# Designing a minibinder against an Enterobacteriaceae NAD kinase

The surface this binder covers is made up of one side of a helix, several strands and the loops around them, together with the beginning of the target chain. The target is an inorganic polyphosphate/ATP-NAD kinase from Enterobacteriaceae, possibly just one domain of it, and the binder is 91 residues long.

Target sequence: MNNHFKCIGIVGHPRHPTALTTHEMLYRWLCTKGYEVIVEQQIAHELQLKNVKTGTLAEIGQLADLAVVVGGDGNMLGAARTLARYDIKVIGINRGNLGFPD

Starting binder: QLNFFSKDDLGGYTISIIISEKDKNGDLTALLAFSEPGDDKIYLLELKITKDGDYTFTPLNDDEKEIIKDKAKKLYKKYKKKIIKEIEKLQ

This is the structural model for those sequences.
């Protein structure tokens, strides 16, 4: 069992909302591995994701150990700026990583 | 774990290792995301590496699974040492 992260947030607006989104694939896989997963509620609503746990960016910042940002540069910058005040690590999976400096 | 592969290091590809785990059998499981140069499409795959060194890619995408798997295998063969090194940092 990986002990580095227990709760993972999924944030960021996808540029190309297709029938099977990166958010949905990521959510399902992480849940299968036993992580608690929270999708940003605005994004879950826009993508019409069913049966997923949702929260605001602030809630994700407070509860999650890692935020995975899906989408382009604007999503990454926006998420990083908002989450900077929380003790949470941030990874971008579309363009490499914009982790918070340690 | 946070992992960073710059496109300069991998021939223009962007690869992220999102999370890796070692199960009770000693097998490593990692979630990989990669994109090709100039492409917004993200390919998600599970990589499983047995304690004997065998590996299996399982695409999470429902479509184009064989194409995605073939791309991942070519990239893994080319950058295997670097990918494994990054996965080991997550342990």
């Amino acid at each position: 069992m990986n002990n580095h992260f227990k709760c993972i947030g999924i944030v960021g607006h996808p540029r190309h909302p297709t029938a099977l989104t990166t958010h949905e694939m990521l959510y399902r896989w992480l849940c299968t591995k036993g992580y608690e997963v929270i999708v940003e509620q605005q994004i879950a609503h826009e993508l019409q994701l069913k049966n997923v746990k949702t929260g605001t960016l602030a809630e994700i910042g407070q509860l999650a150990d890692l935020a995975v940002v899906v989408g382009g540069d604007g999503n990454m910058l926006g998420a990083a700026r908002t989450l900077a005040r929380y003790d949470i690590k941030v990874i971008g999976i579309n363009r490499g990583n914009l982790g918070f400096p340690d | 774990q946070l992992n960073f592969f710059s496109k300069d290091d991998l021939g223009g590809y962007t690869i992220s290792i999102i999370i890796s785990e070692k199960d009770k059998n000693g097998d490593l499981t990692a979630l990989l995301a990669f994109s090709e140069p100039g492409d917004d499409k993200i390919y998600l795959l599970e990589l499983k590496i047995t304690k004997d060194g065998d590996y299996t890619f399982t695409p999470l995408n429902d479509d184009e699974k064989e194409i995605i798997k073939d791309k991942a295998k070519k990239l893994y063969k080319k950058y295997k040492k670097k990918i494994i090194k990054e996965i080991e940092k997550l342990q």

All structures and binding outcomes here are computer predictions, judged by how a model scores the interface, and none is measured. Each candidate is built from the best design so far, called the parent sequence, and replaces it only by outperforming it.

## The binder's sheet and its connecting loops

What does I42K do to a binder loop residue that rests against the target's Ile93 and Asn94? Predicted binding is weaker. Lys42 reaches the same two residues, but the binder settles in a different position. A charged side chain is probably a poor companion for the nonpolar Ile93.

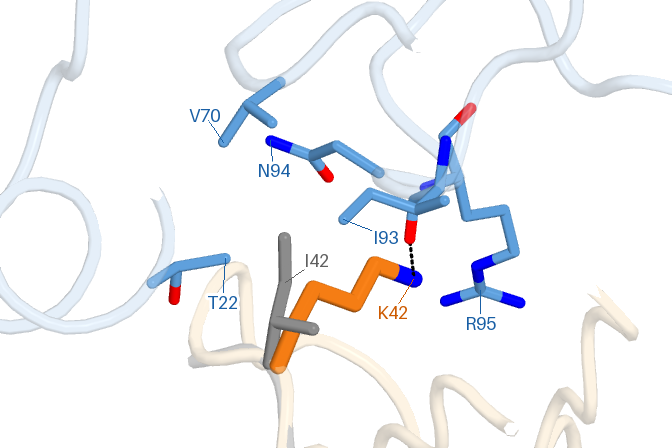
I42K near target Thr22, Ile93 and Asn94, with the old side chain in gray, the new one in orange and target residues in blue. Dashes in these pictures mark polar contacts in a single prediction; some don't hold up in repeat predictions, and the text doesn't count them.

How does the binder respond to N3H, I17M, L31Y and Q91S together? Its Asn3 and Ile17 graze target Ile91, its Leu31 lies against target Trp29, and its Gln91 has no consistent partner. The modelled interface deteriorates sharply, and the binder can no longer be placed with confidence. Leu31 has the only substantial contact of the four, so crowding by tyrosine is a plausible cause, though an untested one.

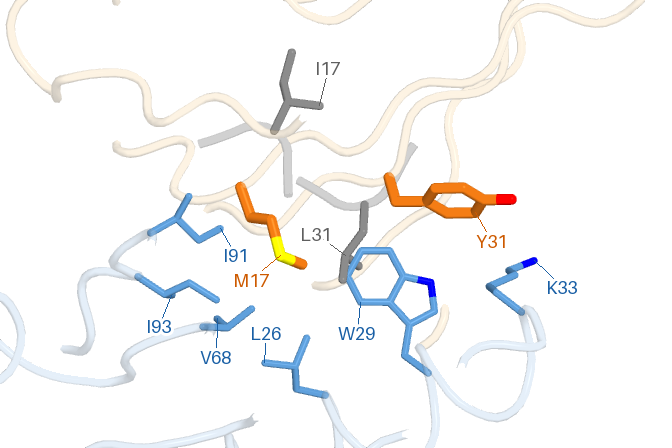
L31Y and I17M, with target residues including Leu26, Trp29, Ile91 and Ile93.

What follows from E36R, a charge reversal at a binder loop position with no lasting target contact? This candidate is a better predicted binder and becomes the parent sequence. Arg36 finds no partner either, but the binder repositions and its Ile42 gains contact with target Thr22. Any benefit seems indirect, and the contacts do not reveal its origin.

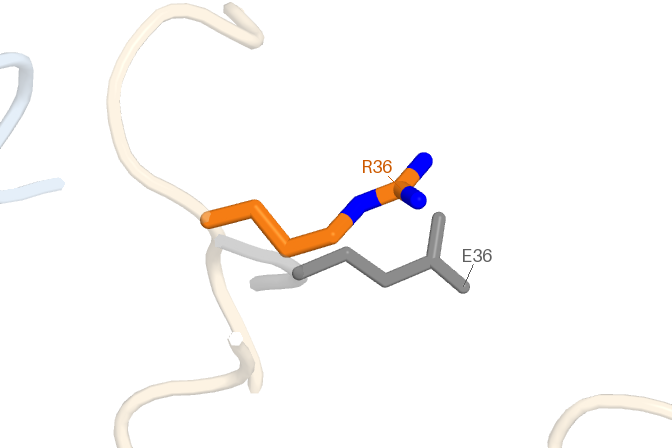
E36R, with no target residue close enough to draw.

How do S20N, S35Y, D39L and N61F fare as a group? Binder Ser20 is clear of the target, Ser35 and Asp39 brush target Asn94, Ser35 also skims target Arg95, and Asn61 lies on target Met25. The set is predicted to weaken binding. Tyr35 of the binder now presses on Asn94 and Phe61 stays on Met25, while Asn20 makes only glancing contacts and Leu39 none that last. The binder moves, and its Leu44 and Leu60 both lose Met25. That lost nonpolar packing may explain the result, though no single mutation can be blamed.

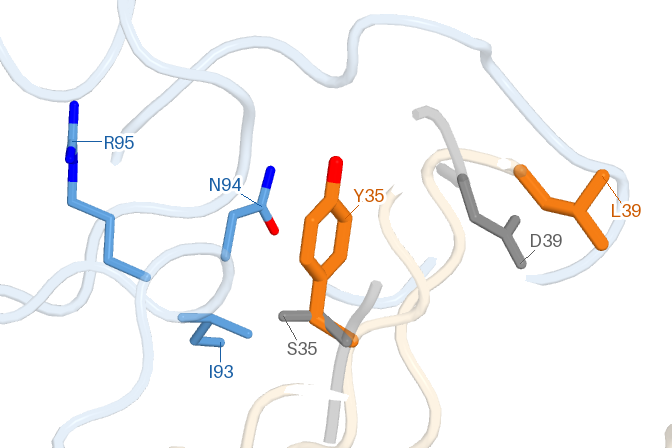
S35Y and D39L beside target Ile93, Asn94 and Arg95.

What happens with I42Y, given that binder Ile42 now touches target Thr22 and Ile93? Predicted binding is essentially unchanged, and the parent sequence stays. In a shifted arrangement, Tyr42 keeps both partners, adds target Val70 and Asn94, and hydrogen bonds to the backbone of target Gly71. Binder Ser16 also reaches Asn94. Taken with the lysine result, this suggests that the site accepts a large, mostly nonpolar side chain more readily than a positive one, but does not reward the extra contacts.

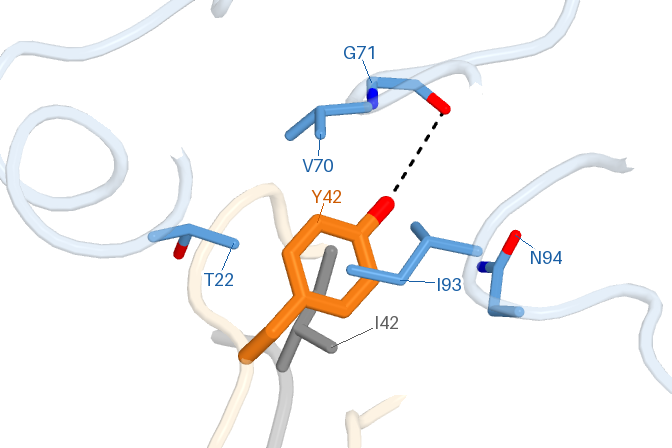
I42Y among target Thr22, Val70, Gly71, Ile93 and Asn94.

What is the combined effect of K7Q, E21H, L44M and L60A? Binder Lys7 has no partner, and Glu21 lightly touches target Met1, Lys33 and Tyr35. On the target helix, binder Leu44 covers Met25 and Leu26, and Leu60 covers Met25 and Trp29. The candidate is far inferior by the score. Gln7 and His21 contribute little or no contact, Met44 trades Met25 for target Thr22, and Ala60 hardly reaches Met25 and loses Trp29. Although the displaced binder brings Ile19 onto target Leu30, uncovering the helix's hydrophobic face is a likely cost. The four mutations cannot be separated.

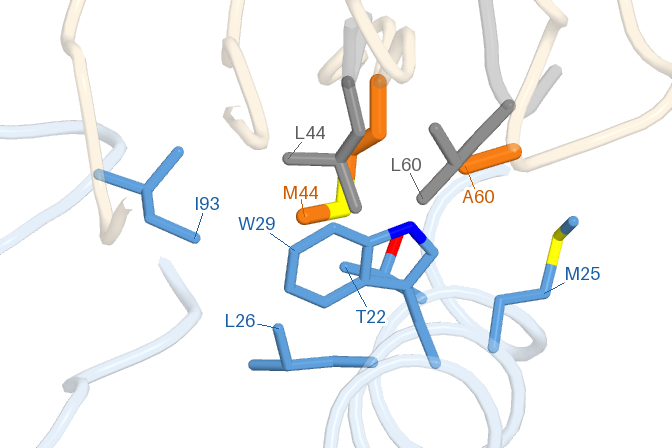
L44M and L60A facing target Thr22, Met25, Leu26 and Trp29.

## The binder's helix, first strand and loop near target Arg15

Does it matter if E88K reverses a charge on the binder's helix, where Glu88 has no regular contact with the target? The modelled interface holds level, so the mutation is not kept. Lys88 also stays clear of the target, which probably explains the indifference.

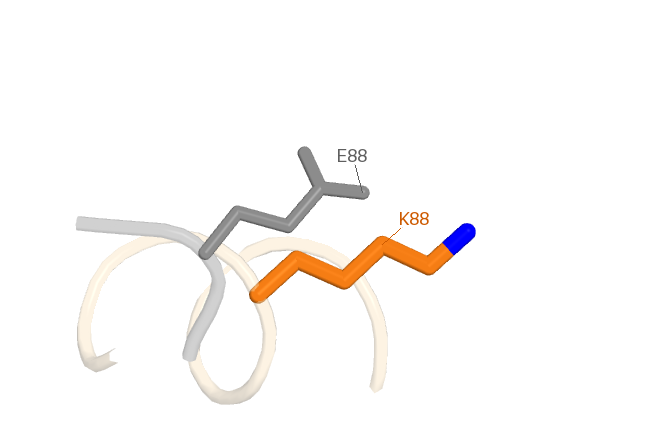
E88K, with no target residue within drawing distance.

What comes of I17F, where the binder's isoleucine only skims target Ile91? The candidate is about equal by the score and is set aside. Phe17 makes the same faint contact, while binder Ala33 loses target Ile93. The larger ring appears to find no additional surface to bury.

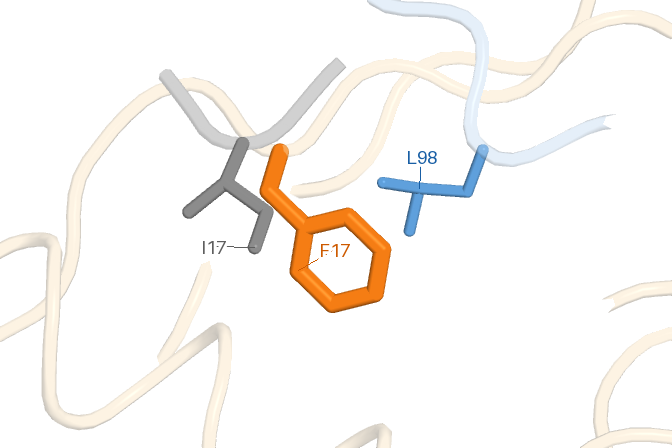
I17F, shown with target Leu98.

Binder Asp40 lies against target Arg15 and His16, so what does D40K do? Predicted binding stays much the same, and the parent sequence stands. Lys40 keeps His16, gives up Arg15 and forms a hydrogen bond through its backbone to target Thr18. Binder Ile42 loses target Thr22. An acid might seem necessary beside an arginine, but this loop apparently has other ways to rest on the target.

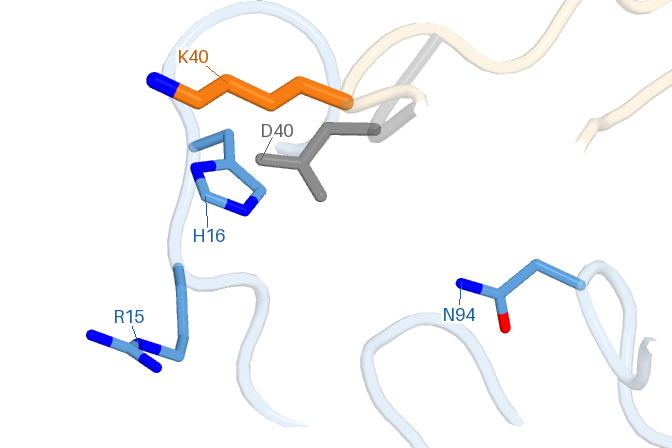
D40K near target Arg15, His16 and Asn94.

How does the set S16Q, S20A, E21Q and D40E perform? Binder Ser16 grazes target Gly92 and Ile93, Ser20 has no partner, Glu21 brushes target Met1, Lys33 and Tyr35, and Asp40 meets target Arg15 and His16. Predicted binding is stronger, and all four mutations pass into the parent sequence.

Gln16 hydrogen bonds to the backbone of target Gly92. Gln21 bonds to the backbone of target Lys33 and to target Tyr35, against which it also lies. Ala20 just reaches that tyrosine, and Glu40 keeps the aspartate's partners. As the binder adjusts, its Ile19 gains target Ile8, while its Ala33 and Ile42 lose target Ile93 and Thr22, respectively. Glutamine's amide can both donate and accept hydrogen bonds, which may suit these exposed backbone groups, but the credit belongs to the whole set.

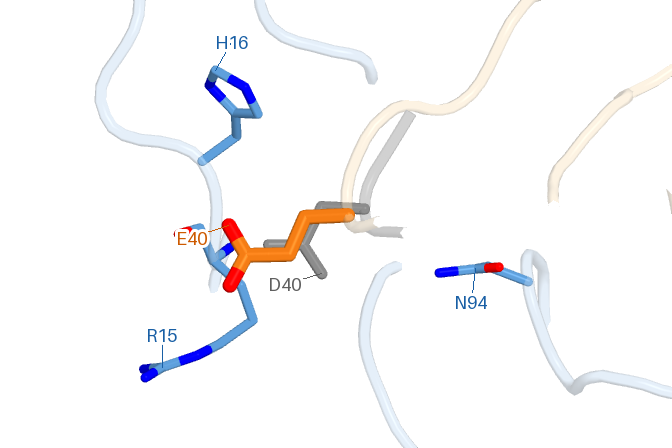
D40E beside target Arg15, His16 and Asn94.

What happens when Q16S, I19L, Q21E and E40K arrive together? The binder's two glutamines and Glu40 have the partners just described, and its Ile19 nestles among target Phe5, Ile8, Trp29, Leu30 and Tyr35. The result is a poorer predicted binder, seated differently. Leu19 retains only Trp29 and Tyr35, and Ser16 bonds to the backbone of target Gly96 instead of Gly92. Glu21 keeps the bond to Tyr35 but loses the one to Lys33, and Lys40 loses Arg15. Since lysine at 40 was tolerated earlier, the first-strand mutations are the likelier cause, perhaps through a looser fit at 19 or the missing amides.

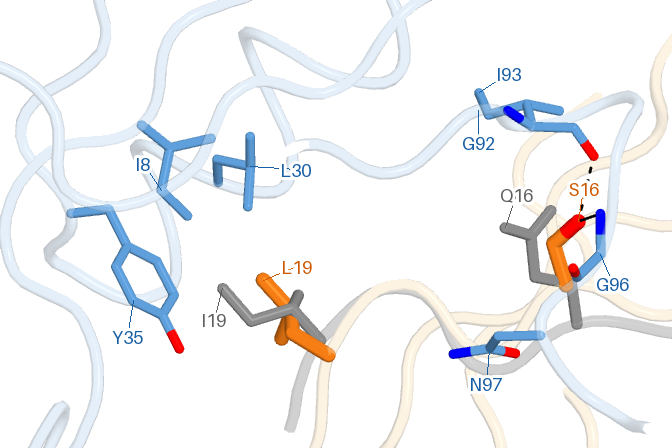
I19L and Q16S, with target residues including Ile8, Leu30, Tyr35, Gly92 and Gly96.

## The ends of the binder chain

What does Q91R do at the binder's C-terminus, where glutamine makes fleeting contact with target Asn2, Asn3 and His4? The modelled interface improves, and Arg91 joins the parent sequence. It hydrogen bonds to the backbone of target Asn2 and makes a main-chain bond with target His4. With the binder repositioned, its Ile19 reaches target Leu66 and its Lys22 backbone bonds to target Asn3, although Glu40 and Leu44 lose their packing against target Arg15 and Leu26, respectively. Arginine, a long hydrogen-bond donor, may help secure the target's N-terminal segment.

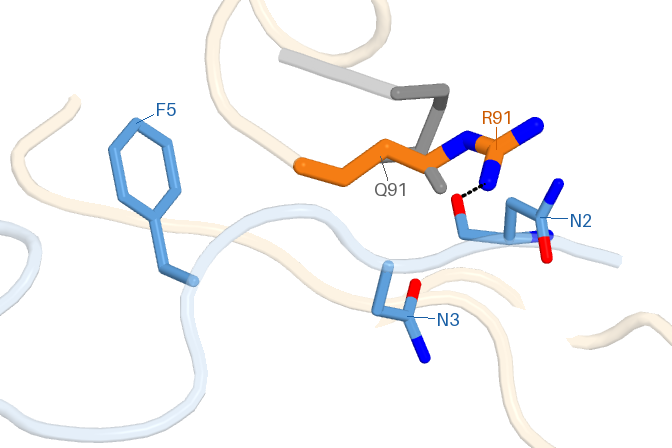
Q91R next to target Asn2, Asn3 and Phe5.

What is the effect of N3I, now that binder Asn3 has no dependable target contact? Predicted binding hardly moves, and the mutation is dropped. Ile3 remains unengaged. Elsewhere, binder Gln1 gains target Ile91, Lys41 gains target Thr18, and the Glu40 backbone bonds to target Asn94, while binder Gln16 and Ser35 lose their bonds to Asn94. These exchanges may simply cancel.

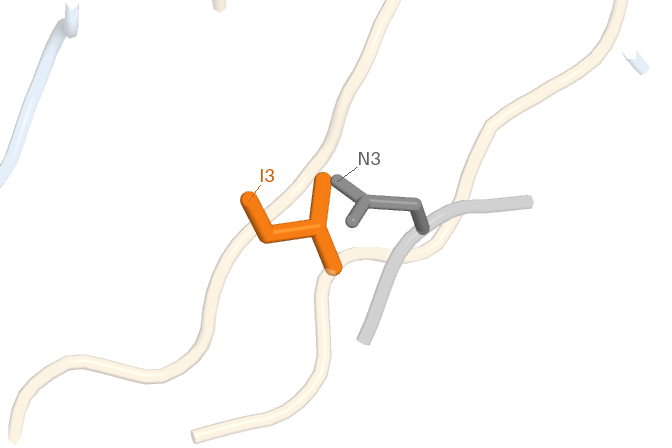
N3I, with no target residue near enough to show.

How does F5R play out, when the binder's Phe5 has no regular partner on the target? The candidate is neither superior nor inferior by the score, leaving the parent sequence in place. Arg5 has no partner either, so even this drastic change in chemistry seems to go unnoticed at the interface.

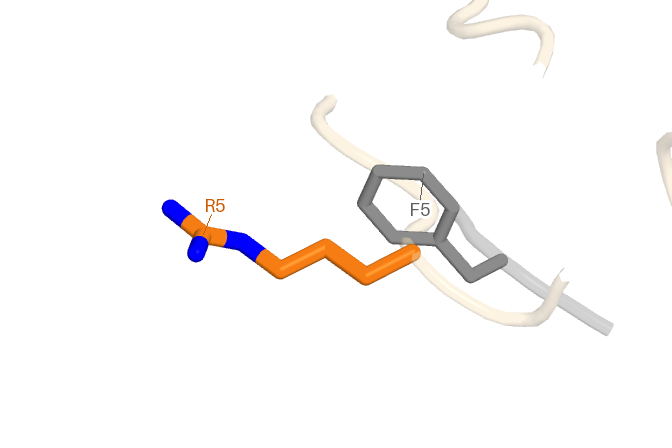
F5R, with no target residue close enough to appear.

## The strands facing target Tyr35, Asn94 and Trp29

What does Q21Y do to a binder residue that hydrogen bonds to the target's Lys33 backbone and Tyr35? It is predicted to weaken binding. Tyr21 leans on target Asn3 and Lys33 but makes neither bond. The binder shifts, its Ile19 loses target Ile8 and Leu66, and its Ala20 backbone loses a bond to Tyr35. New contacts from binder Gln1 to target Ile91 and binder Ile42 to target Asn94 evidently do not compensate. This lone mutation suggests that the amide at 21 helps hold the neighbouring strand residues in place.

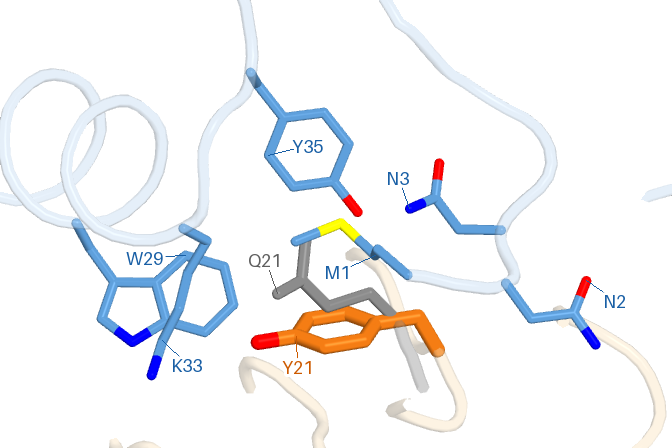
Q21Y among target residues including Asn3, Trp29, Lys33 and Tyr35.

Binder Ser35 touches and hydrogen bonds to target Asn94, so how does S35G fare? The modelled interface is about as good as before, and the parent sequence is retained. Gly35 scarcely reaches Asn94, while binder Phe4 comes into contact with it. The serine's bond appears dispensable, or else the new contact offsets its loss.

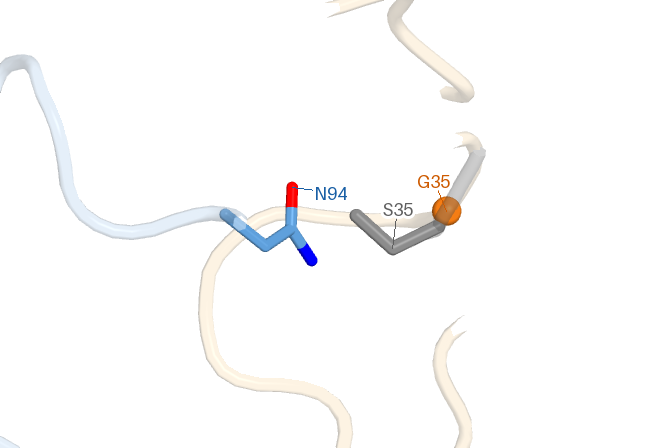
S35G beside target Asn94.

What results from T29M, A30L, S35Y and E46W together? Binder Thr29 lies on target Trp29 and Lys33, Ala30 grazes that tryptophan, and Ser35 bonds to target Asn94. Binder Glu46 contacts and hydrogen bonds to Trp29 and forms a salt bridge with Lys33. Predicted binding is much weaker, and no reliable bound arrangement emerges. All four replacements are bulkier, and tryptophan cannot make the salt bridge, so crowding and lost charge pairing are both plausible, though neither is isolated.

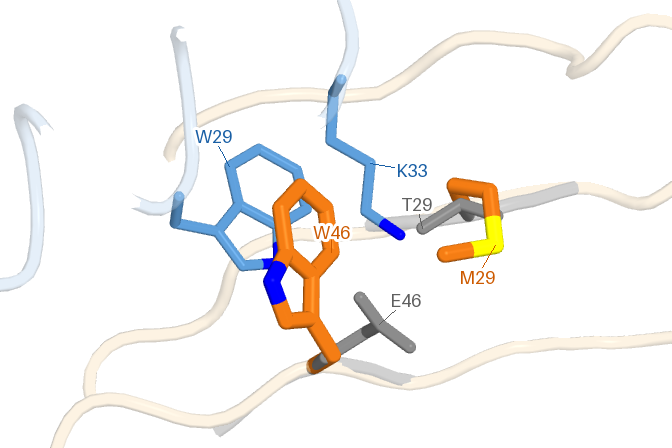
E46W and T29M laid onto the parent sequence's pose, with target Trp29 and Lys33.

## The interface as a whole

The best design carries S16Q, S20A, E21Q, E36R, D40E and Q91R. It is a far better predicted binder than the starting design, and its interface is modelled with confidence.

Final binder: QLNFFSKDDLGGYTIQIIIAQKDKNGDLTALLAFSRPGDEKIYLLELKITKDGDYTFTPLNDDEKEIIKDKAKKLYKKYKKKIIKEIEKLR

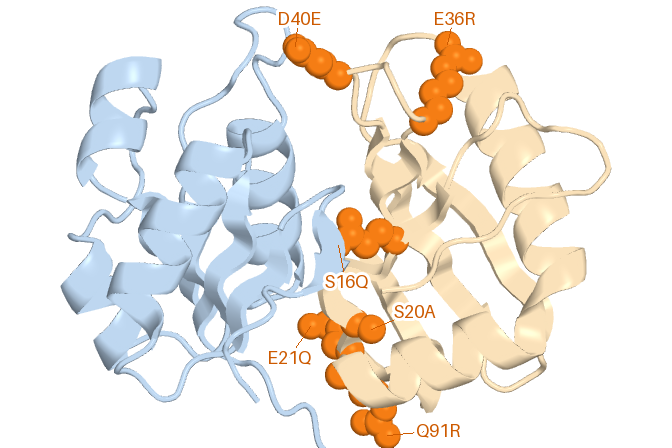
The final complex, with the target in pale blue, the binder in pale orange and side chains that differ from the start as orange spheres.

The predictions favor a nonpolar centre with hydrogen bonds around its edge. Binder Ile19 fits among target Phe5, Ile8, Trp29, Tyr35 and Leu66, while binder Leu31, Leu44 and Leu60 cover target Met25 and Trp29. Binder Ile18 and Ile42 meet target Ile93, and tyrosine is also tolerated at 42. The evidence for 19, 31, 44 and 60 comes from grouped mutations, and that for 18 from contacts alone.

At the edge, the predictions favor glutamine at binder position 21 for target Lys33 and Tyr35, and arginine at 91 for the target's N-terminal backbone. Less directly, they support Gln16 for the backbone of target Gly92 and Asn94, Glu46 for target Trp29 and Lys33, and Arg36, which makes no lasting contact. Binder Glu40 ends up in a salt bridge with target Arg15, though an acid there does not seem essential.

The changes to avoid, by these predictions, are lysine at binder position 42, tyrosine at 21, and combinations that strip cover from target Met25 or add bulk around target Trp29.